# Nanobody design review: a YlxR domain-containing protein

The target was a YlxR domain-containing protein from Bacillota.

Target sequence: MKKKTPPMRICVGCGELCNKKEMLRIVASPEGTIAIDRTGKAAGRGAYIEPKAECFETAYKAKRLERSLKRAVSADIYENLKAELGLNEAE

Starting nanobody, numbered sequentially along the chain: QVQLQESGGGLVQPGGSLRLSCAASGRTFSNYDMSWFRQAPGKEREFVAVAEGNGGRTFYADSVQGRFTVSRDDAKNTVYLQMNSLKPEDTAVYYCAIDIIENGRRVEEYWGQGTQVTVSS

The predicted pose of the binder on its target:
């Protein structure tokens, strides 16, 4: 039997196609609200990022969420994303 | 090969207007989004506006909505930012940016050199 290709999305960090199940989704709702979407089903434009420090750092520095979502993205959203990805190791 | 050159910055009084241009060369960008970002001293670069490629929509940061208008002239490979009702907090270096995504990959990203906008009485 032939298997279908898994759903792939661009990681905003590295810019490569990755399995979207392996990434966290950030969504801009039609009303303009930006939130982390744990369901994968929230309405709106989505951006995806792998849970890797280098992907987060690149996305933050190059403002890849803003470019992908076409909205301003606050520092608070980036800090929440960093925590959600498990990258807030203070030590 | 590829170059982005911003122009049109300057010193302007609060309530004034400026029009920025970003001329792209080296290839055609009509099917790619062209964006404006800005960076004030000591702050992070922030999104201002985007004009989608292929005759798509425009989007704006809340802080500039209703005051700034982004447009493009694809025959001239140029994106514009019309800035009205300028405020001191609009003072920043303004950058244009283009993302190239092909075959499902981010192939290139380009930033201009920046043009200074200063809003001061």
């Amino acid at each position: 039997m032939k298997k279908k290709t898994p759903p792939m999305r661009i990681c905003v960090g590295c810019g490569e196609l990755c399995n979207k199940k392996e990434m966290l989704r950030i969504v801009a709702s039609p009303e303009g609200t930006i939130a982390i979407d744990r369901t994968g089903k929230a309405a709106g434009r989505g951006a995806y990022i792998e849970p890797k420090a280098e992907c987060f750092e690149t996305a933050y520095k190059a403002k890849r969420l803003e470019r992908s979502l076409k909205r301003a993205v606050s520092a608070d959203i980036y800090e929440n994303l960093k925590a959600e990805l498990g990258l807030n190791e203070a030590e | 090969q590829v170059q982005l050159q911003e122009s049109g910055g300057g010193l302007v009084q609060p309530g004034g207007s400026l029009r920025l241009s970003c001329a792209a060369s080296g290839r055609t960008f009509s099917n790619y989004d062209m964006s404006w970002f800005r960076q004030a001293p000591g702050k992070e670069r922030e999104f201002v506006a985007v004009a989608e490629g292929n005759g798509g929509r425009t989007f704006y940061a809340d802080s500039v909505q209703g005051r700034f208008t982004v447009s493009r002239d694809d025959a001239k490979n140029t994106v514009y930012l019309q800035m009205n009702s300028l405020k001191p907090e609009d003072t920043a270096v303004y950058y244009c940016a283009i993302d190239i995504i092909e075959n499902g990959r981010r192939v290139e990203e380009y930033w201009g050199q920046g043009t200074q906008v200063t809003v001061s009485s």

All structures and changes in binding described here were computed, and none was measured.

## CDR2 at target Lys70, CDR3 at target Gly15

V50Q+I101L increased predicted affinity over the starting design. In CDR2, Val50 had rested against target Lys70, whereas Gln50 hydrogen-bonded to that lysine and to the backbone of target Arg67. CDR3 position 101 made no lasting target contact before or after, so the glutamine's amide was the likelier source of the gain. This mutant became the parent.

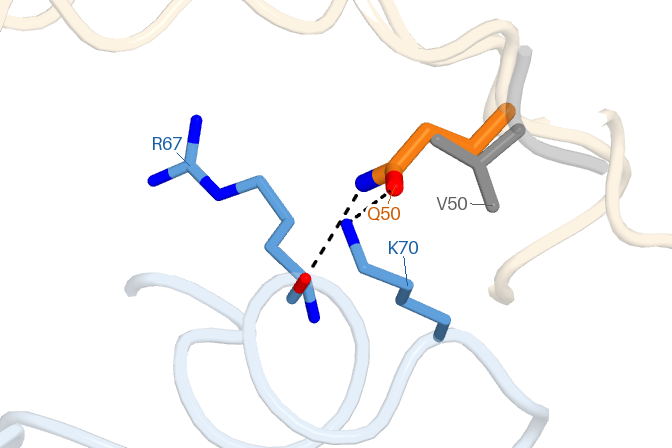
V50Q beside target Arg67 and Lys70, with the old side chain gray, the new one orange and target residues blue. In every panel, a dashed line is a polar contact in that particular model; some don't hold up in repeat predictions, and the text doesn't count them.

F29L+V107L was predicted to bind better than that parent. In CDR3, Val107 had lacked a steady contact, but Leu107 lay against target Ile10, Gly15 and Arg64 and formed a backbone-to-backbone hydrogen bond with Gly15. Binder Arg106 also gained a salt bridge to target Glu16. CDR1 position 29 stayed out of the interface, suggesting that leucine's longer reach at 107 mattered more. Both mutations were carried forward.

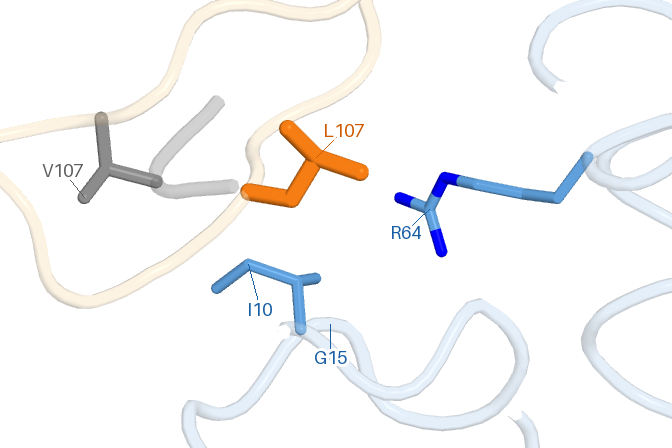
V107L with target Ile10, Gly15 and Arg64, the old binder superimposed on the new pose.

Q50G+L107V was expected to hurt binding, and the parent was kept. Gly50 had no side chain to bond with target Arg67 or Lys70, and Val107 lost hold of the patch around target Gly15. Binder Glu52 also moved its salt bridge from target Lys70 to Arg45. Either truncation could have caused the decline.

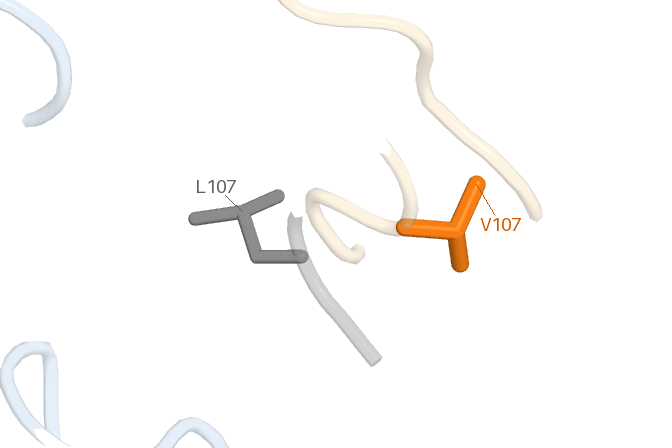
L107V, with the old binder superimposed on the new pose and no target residue near enough to draw.

With Q50V+L107F, predicted affinity decreased sharply. Val50 retained only nonpolar contact with target Lys70. Phe107 covered leucine's patch and reached target Val12 too, but lost the backbone hydrogen bond to target Gly15. The larger hydrophobic surface apparently did not compensate for the missing polar bonds.

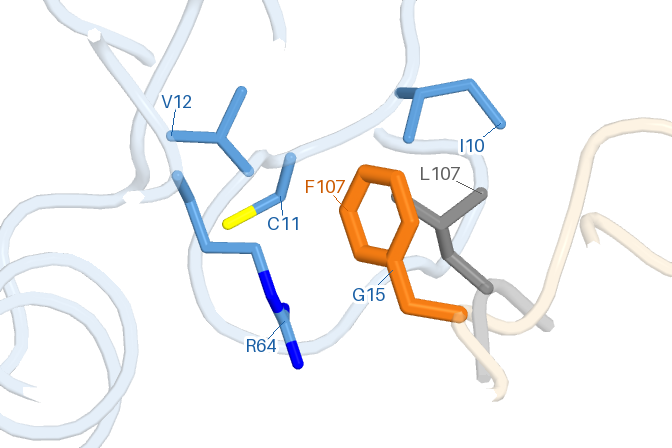
L107F among target Ile10, Cys11, Val12, Gly15 and Arg64.

## Around target Arg64 and Arg67

S35E+G104V was far less likely to bind, by the model. Ser35 in CDR1 had only grazed target Arg67, and Gly104 in CDR3 had made no stable contact. The mutant could not be placed reliably, so its contacts were unknown. Glutamate might have been too large at 35 despite its complementary charge, or valine might have strained a loop shape that needed glycine.

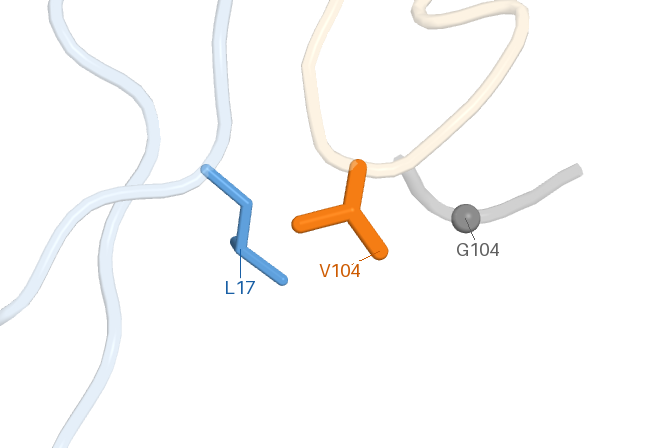
G104V near target Leu17, with the mutant overlaid on the parent's pose.

S35R+E108M was predicted to bind much worse. The parent's Ser35 and CDR3 Glu108 had lightly brushed target Arg67 and Arg64, respectively, and no dependable complex emerged once they were replaced. Adding a positive charge and removing a negative one beside these arginines was plausibly unfavorable, as was extra bulk at 35.

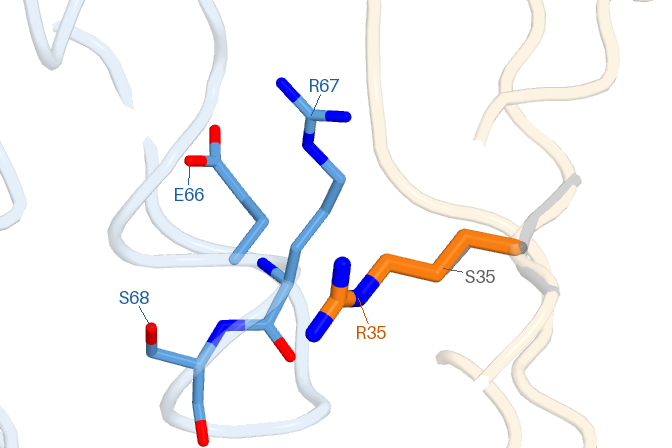
S35R overlaid on the parent's pose, beside target Glu66, Arg67 and Ser68.

T28S+E109T was expected to help binding and became the new parent. Glu109 in CDR3 had touched target Ala62 and formed salt bridges with the helical Arg64 and Arg67; Thr109 hydrogen-bonded to those arginines instead. Binder Ala97 and Asp99 settled against target Arg67, and Leu107 gained a backbone hydrogen bond to target Arg64. Binder Ile98 lost its backbone bond to target Arg67, and Arg106 its salt bridge to target Glu16. Since CDR1 position 28 made no steady contact, a reasonable inference was that the compact threonine let CDR3 fit the helix more closely.

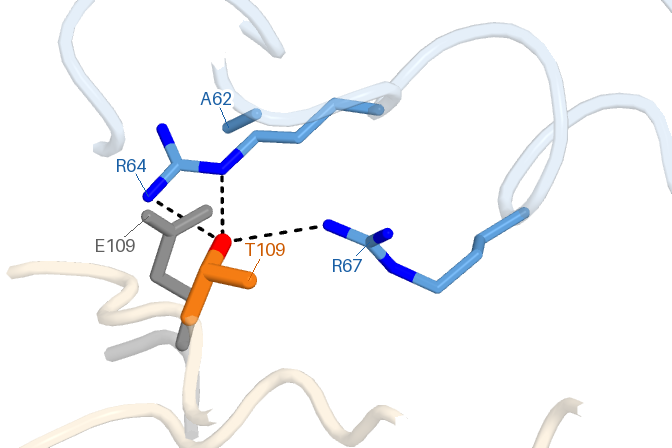
E109T with target Ala62, Arg64 and Arg67.

R105G+E108N left predicted affinity about the same and was not adopted. CDR3 position 105 skimmed target Gly15, Glu16 and Leu17 in both forms, adding Ile10 as glycine, while position 108 remained at the fringe of target Arg64. Salt bridges appeared from binder Glu44 to target Lys63 and from binder Arg106 to target Glu16, without a net benefit. Both mutated side chains seemed peripheral.

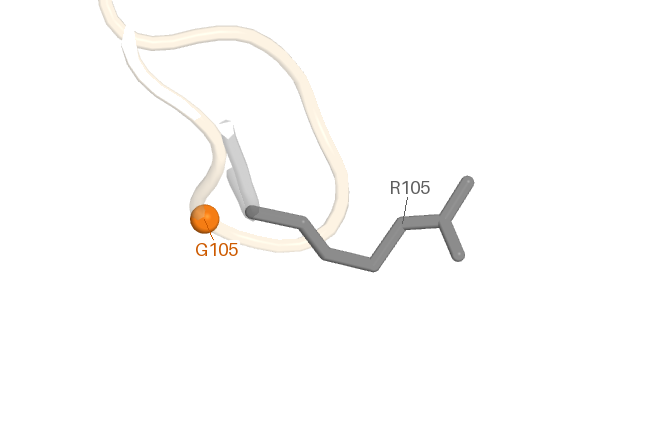
R105G, with no target residue close enough to be shown.

D99Q+R105H caused a large decrease in predicted affinity. Asp99 in CDR3 had formed salt bridges with target Arg64 and Arg67, while binder Arg105 had made only glancing contacts. The mutant's placement was uncertain. Because position 105 had just tolerated glycine, losing the negative charge at 99 was the more probable cause.

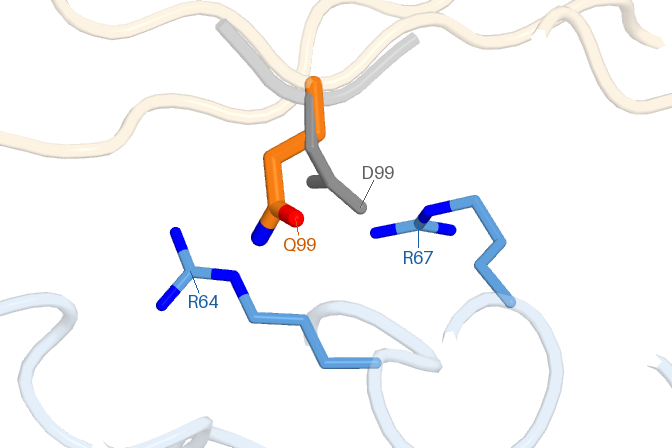
D99Q beside target Arg64 and Arg67, with the mutant set onto the parent's pose.

By the model, D33S+T109Q was much less likely to bind. It removed the salt bridge from CDR1 Asp33 to target Lys70 and put a longer side chain where Thr109 had bonded to target Arg64 and Arg67. No trustworthy arrangement was found, and the lost charge could not be separated from the added length.

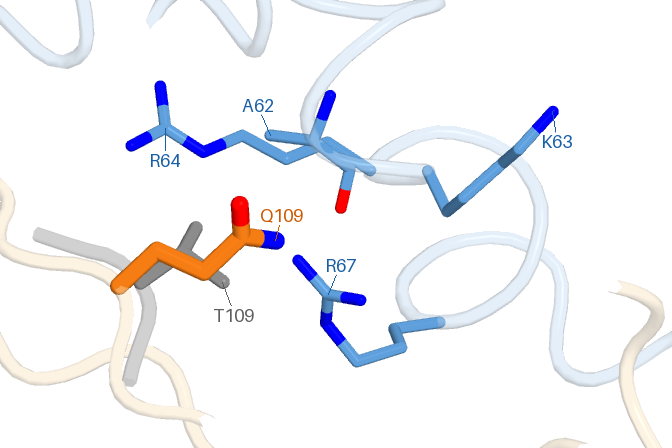
T109Q overlaid on the parent's pose, with target Ala62, Lys63, Arg64 and Arg67.

Q50V+T109D was predicted to bind worse. Asp109 formed salt bridges with target Arg64 and Arg67, but Val50 gave up glutamine's hydrogen bonds and merely leaned on target Lys70. Binder Ser35 and Ala97 also lost contact with target Arg67. Restoring an acid at 109 thus did not rescue a mutant lacking Gln50, although aspartate's own effect remained unresolved.

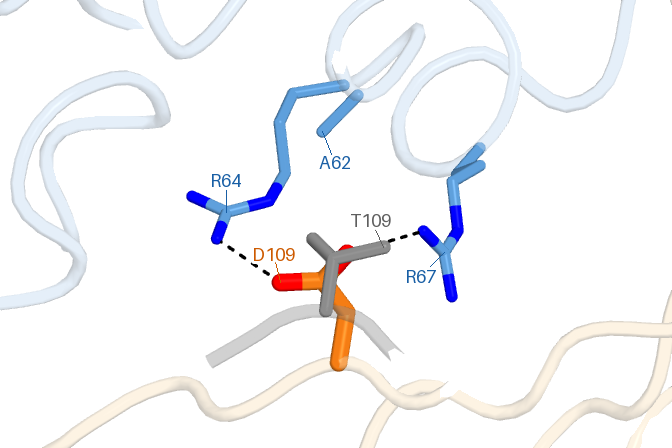
T109D with target Ala62, Arg64 and Arg67.

D99W+R106Y was expected to hurt binding severely. A bulky, neutral ring replaced the aspartate paired with target Arg64 and Arg67, and the model found no convincing binding mode. Binder Arg106 had been only marginally in contact with target Cys14 and Gly15, which pointed to position 99 as the main problem.

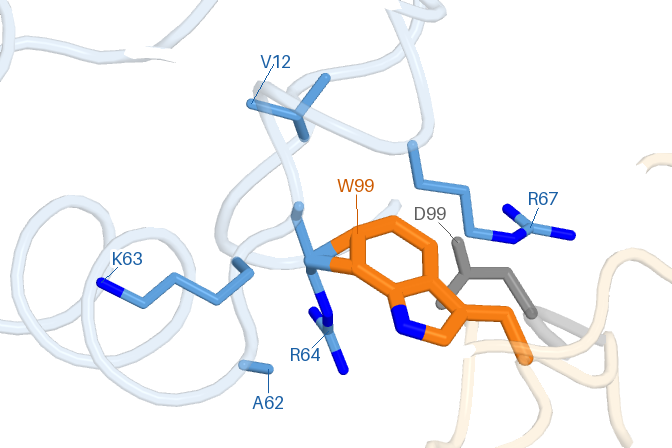
D99W with target Val12, Ala62, Lys63, Arg64 and Arg67.

## The target's Ile10 patch and the basic side chains

For L107F+T109L, predicted affinity fell steeply. Phe107 reached target Val12 and this time kept the backbone bond to target Gly15, though not the one to Arg64. Leu109 lay against target Arg64 but could not replace threonine's hydrogen bonds, and binder Ser35 and Ala97 came away from target Arg67. A nonpolar side chain probably suited the arginines poorly, and the ring at 107 may have added to the cost.

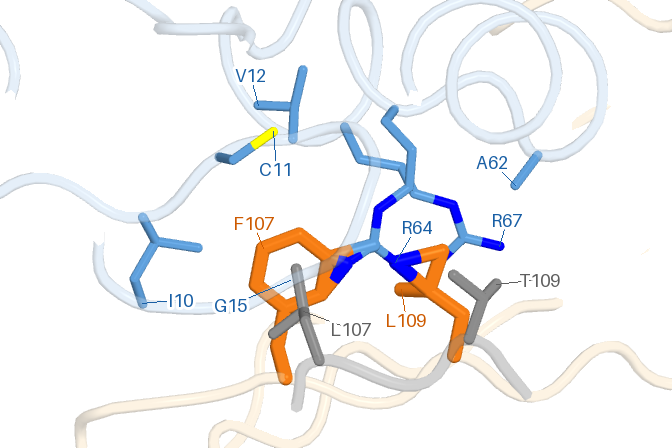
L107F+T109L with target residues including Ile10, Val12, Gly15, Arg64 and Arg67.

F59Y+L107I was predicted to bind about as well as the parent, which was retained. In CDR2, Tyr59 preserved phenylalanine's contacts with target Arg45 and Lys70 and added a hydrogen bond to Arg45. Ile107 held on to target Ile10 and Gly15, backbone bond included, but lost Arg64. Both mutations may have been neutral, or a gain may have offset a loss.

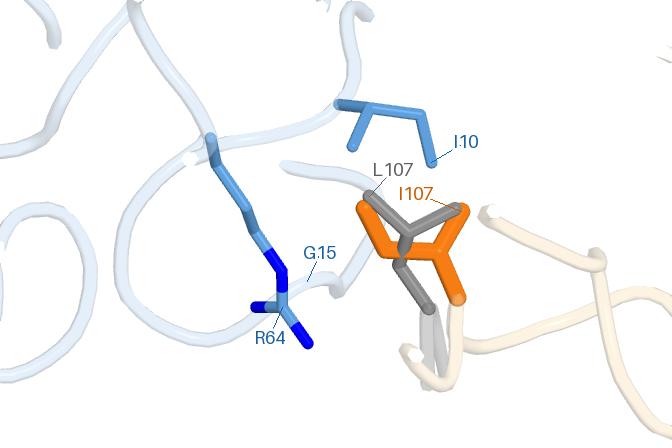
L107I beside target Ile10, Gly15 and Arg64.

The model rated D99W+T109Y far less likely to bind. Asp99 and Thr109 had both engaged target Arg64 and Arg67 through short polar side chains. Large aromatics removed the charge and probably crowded the site, although the modelled complex was too uncertain to show this.

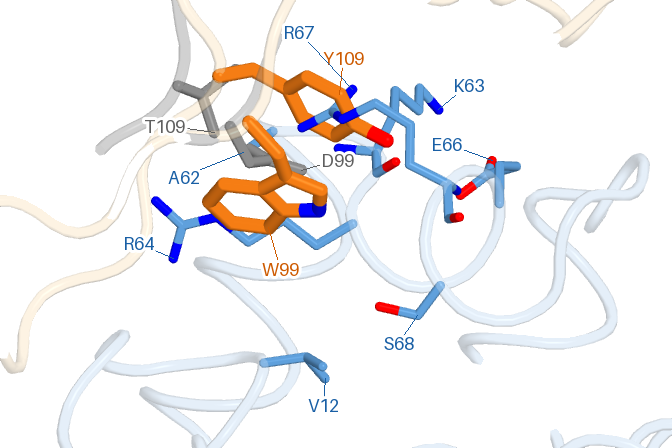
D99W+T109Y set onto the parent's pose, with target residues including Val12, Arg64, Glu66 and Arg67.

Q50E+D99N greatly decreased predicted affinity. These mutations largely preserved shape while changing charge, yet the mutant had no reliable placement. Asn99 could not form salt bridges with target Arg64 and Arg67, and Glu50 lacked the amide that had bonded to the backbone of target Arg67. Acid and amide appeared not to be interchangeable at one or both positions.

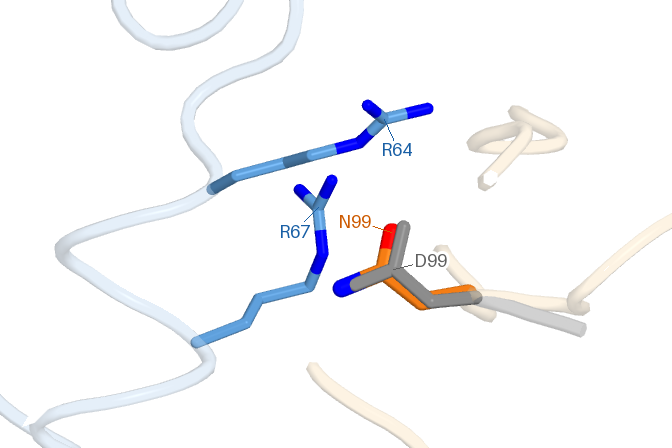
D99N near target Arg64 and Arg67, with the mutant overlaid on the parent's pose.

F59A+L107D was predicted to bind far worse. Alanine removed the ring that had lain against target Arg45 and Lys70, while aspartate put a charge where leucine had covered target Ile10 and Gly15. The new contacts could not be established, but losing nonpolar surface at both sites was a plausible explanation.

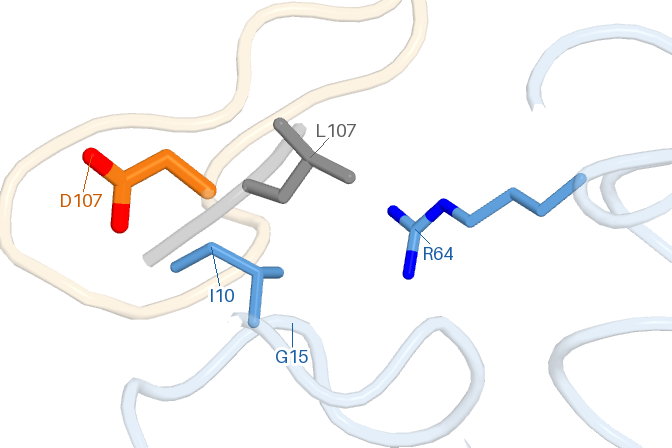
L107D set onto the parent's pose, beside target Ile10, Gly15 and Arg64.

D33Y+D99G was expected to hurt binding greatly. It removed the acids that had paired with target Lys70 (Asp33) and with target Arg64 and Arg67 (Asp99), and no credible complex was obtained. This fitted a need for negative charge opposite those basic residues, without showing how much each site contributed.

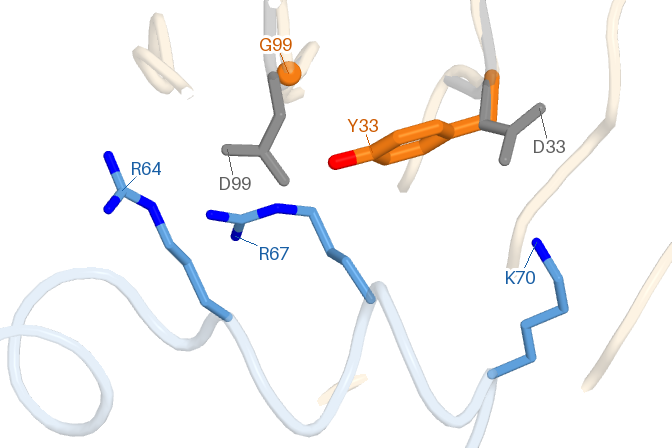
D33Y+D99G overlaid on the parent's pose, with target Arg64, Arg67 and Lys70.

## The whole interface

The best design carried T28S+F29L+V50Q+I101L+V107L+E109T. It was predicted to bind far better than the starting nanobody, and its interface was modelled with confidence.

Final sequence: QVQLQESGGGLVQPGGSLRLSCAASGRSLSNYDMSWFRQAPGKEREFVAQAEGNGGRTFYADSVQGRFTVSRDDAKNTVYLQMNSLKPEDTAVYYCAIDILENGRRLETYWGQGTQVTVSS

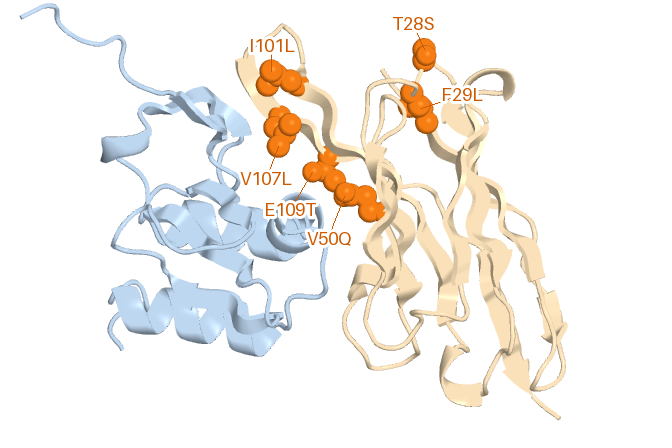
The final complex, with the target pale blue, the binder pale orange and side chains that differ from the start as orange spheres.

The predictions favored a binder that met target Arg64, Arg67 and Lys70 with well-placed acids and hydrogen-bonding groups: aspartate at 99 and 33, glutamine at 50 and a compact threonine at 109. At 107 they favored leucine against target Ile10 and Gly15, with isoleucine apparently tolerated, and at 59 an aromatic ring against target Arg45 and Lys70. Binder Phe37, Glu44, Phe47 and Trp111 in the framework and Glu52 in CDR2 also supported the interface but were never varied.

The predictions disfavored every mutant that replaced binder Asp99, Asp33 or Gln50, enlarged Ser35, put glutamine, leucine or tyrosine at 109, or put valine, phenylalanine or aspartate at 107. Because mutations always came in pairs, each of these preferences remained an inference. Together they pointed to short polar side chains at the target's arginines and a medium-sized aliphatic one beside its Gly15, with extra bulk avoided at both sites.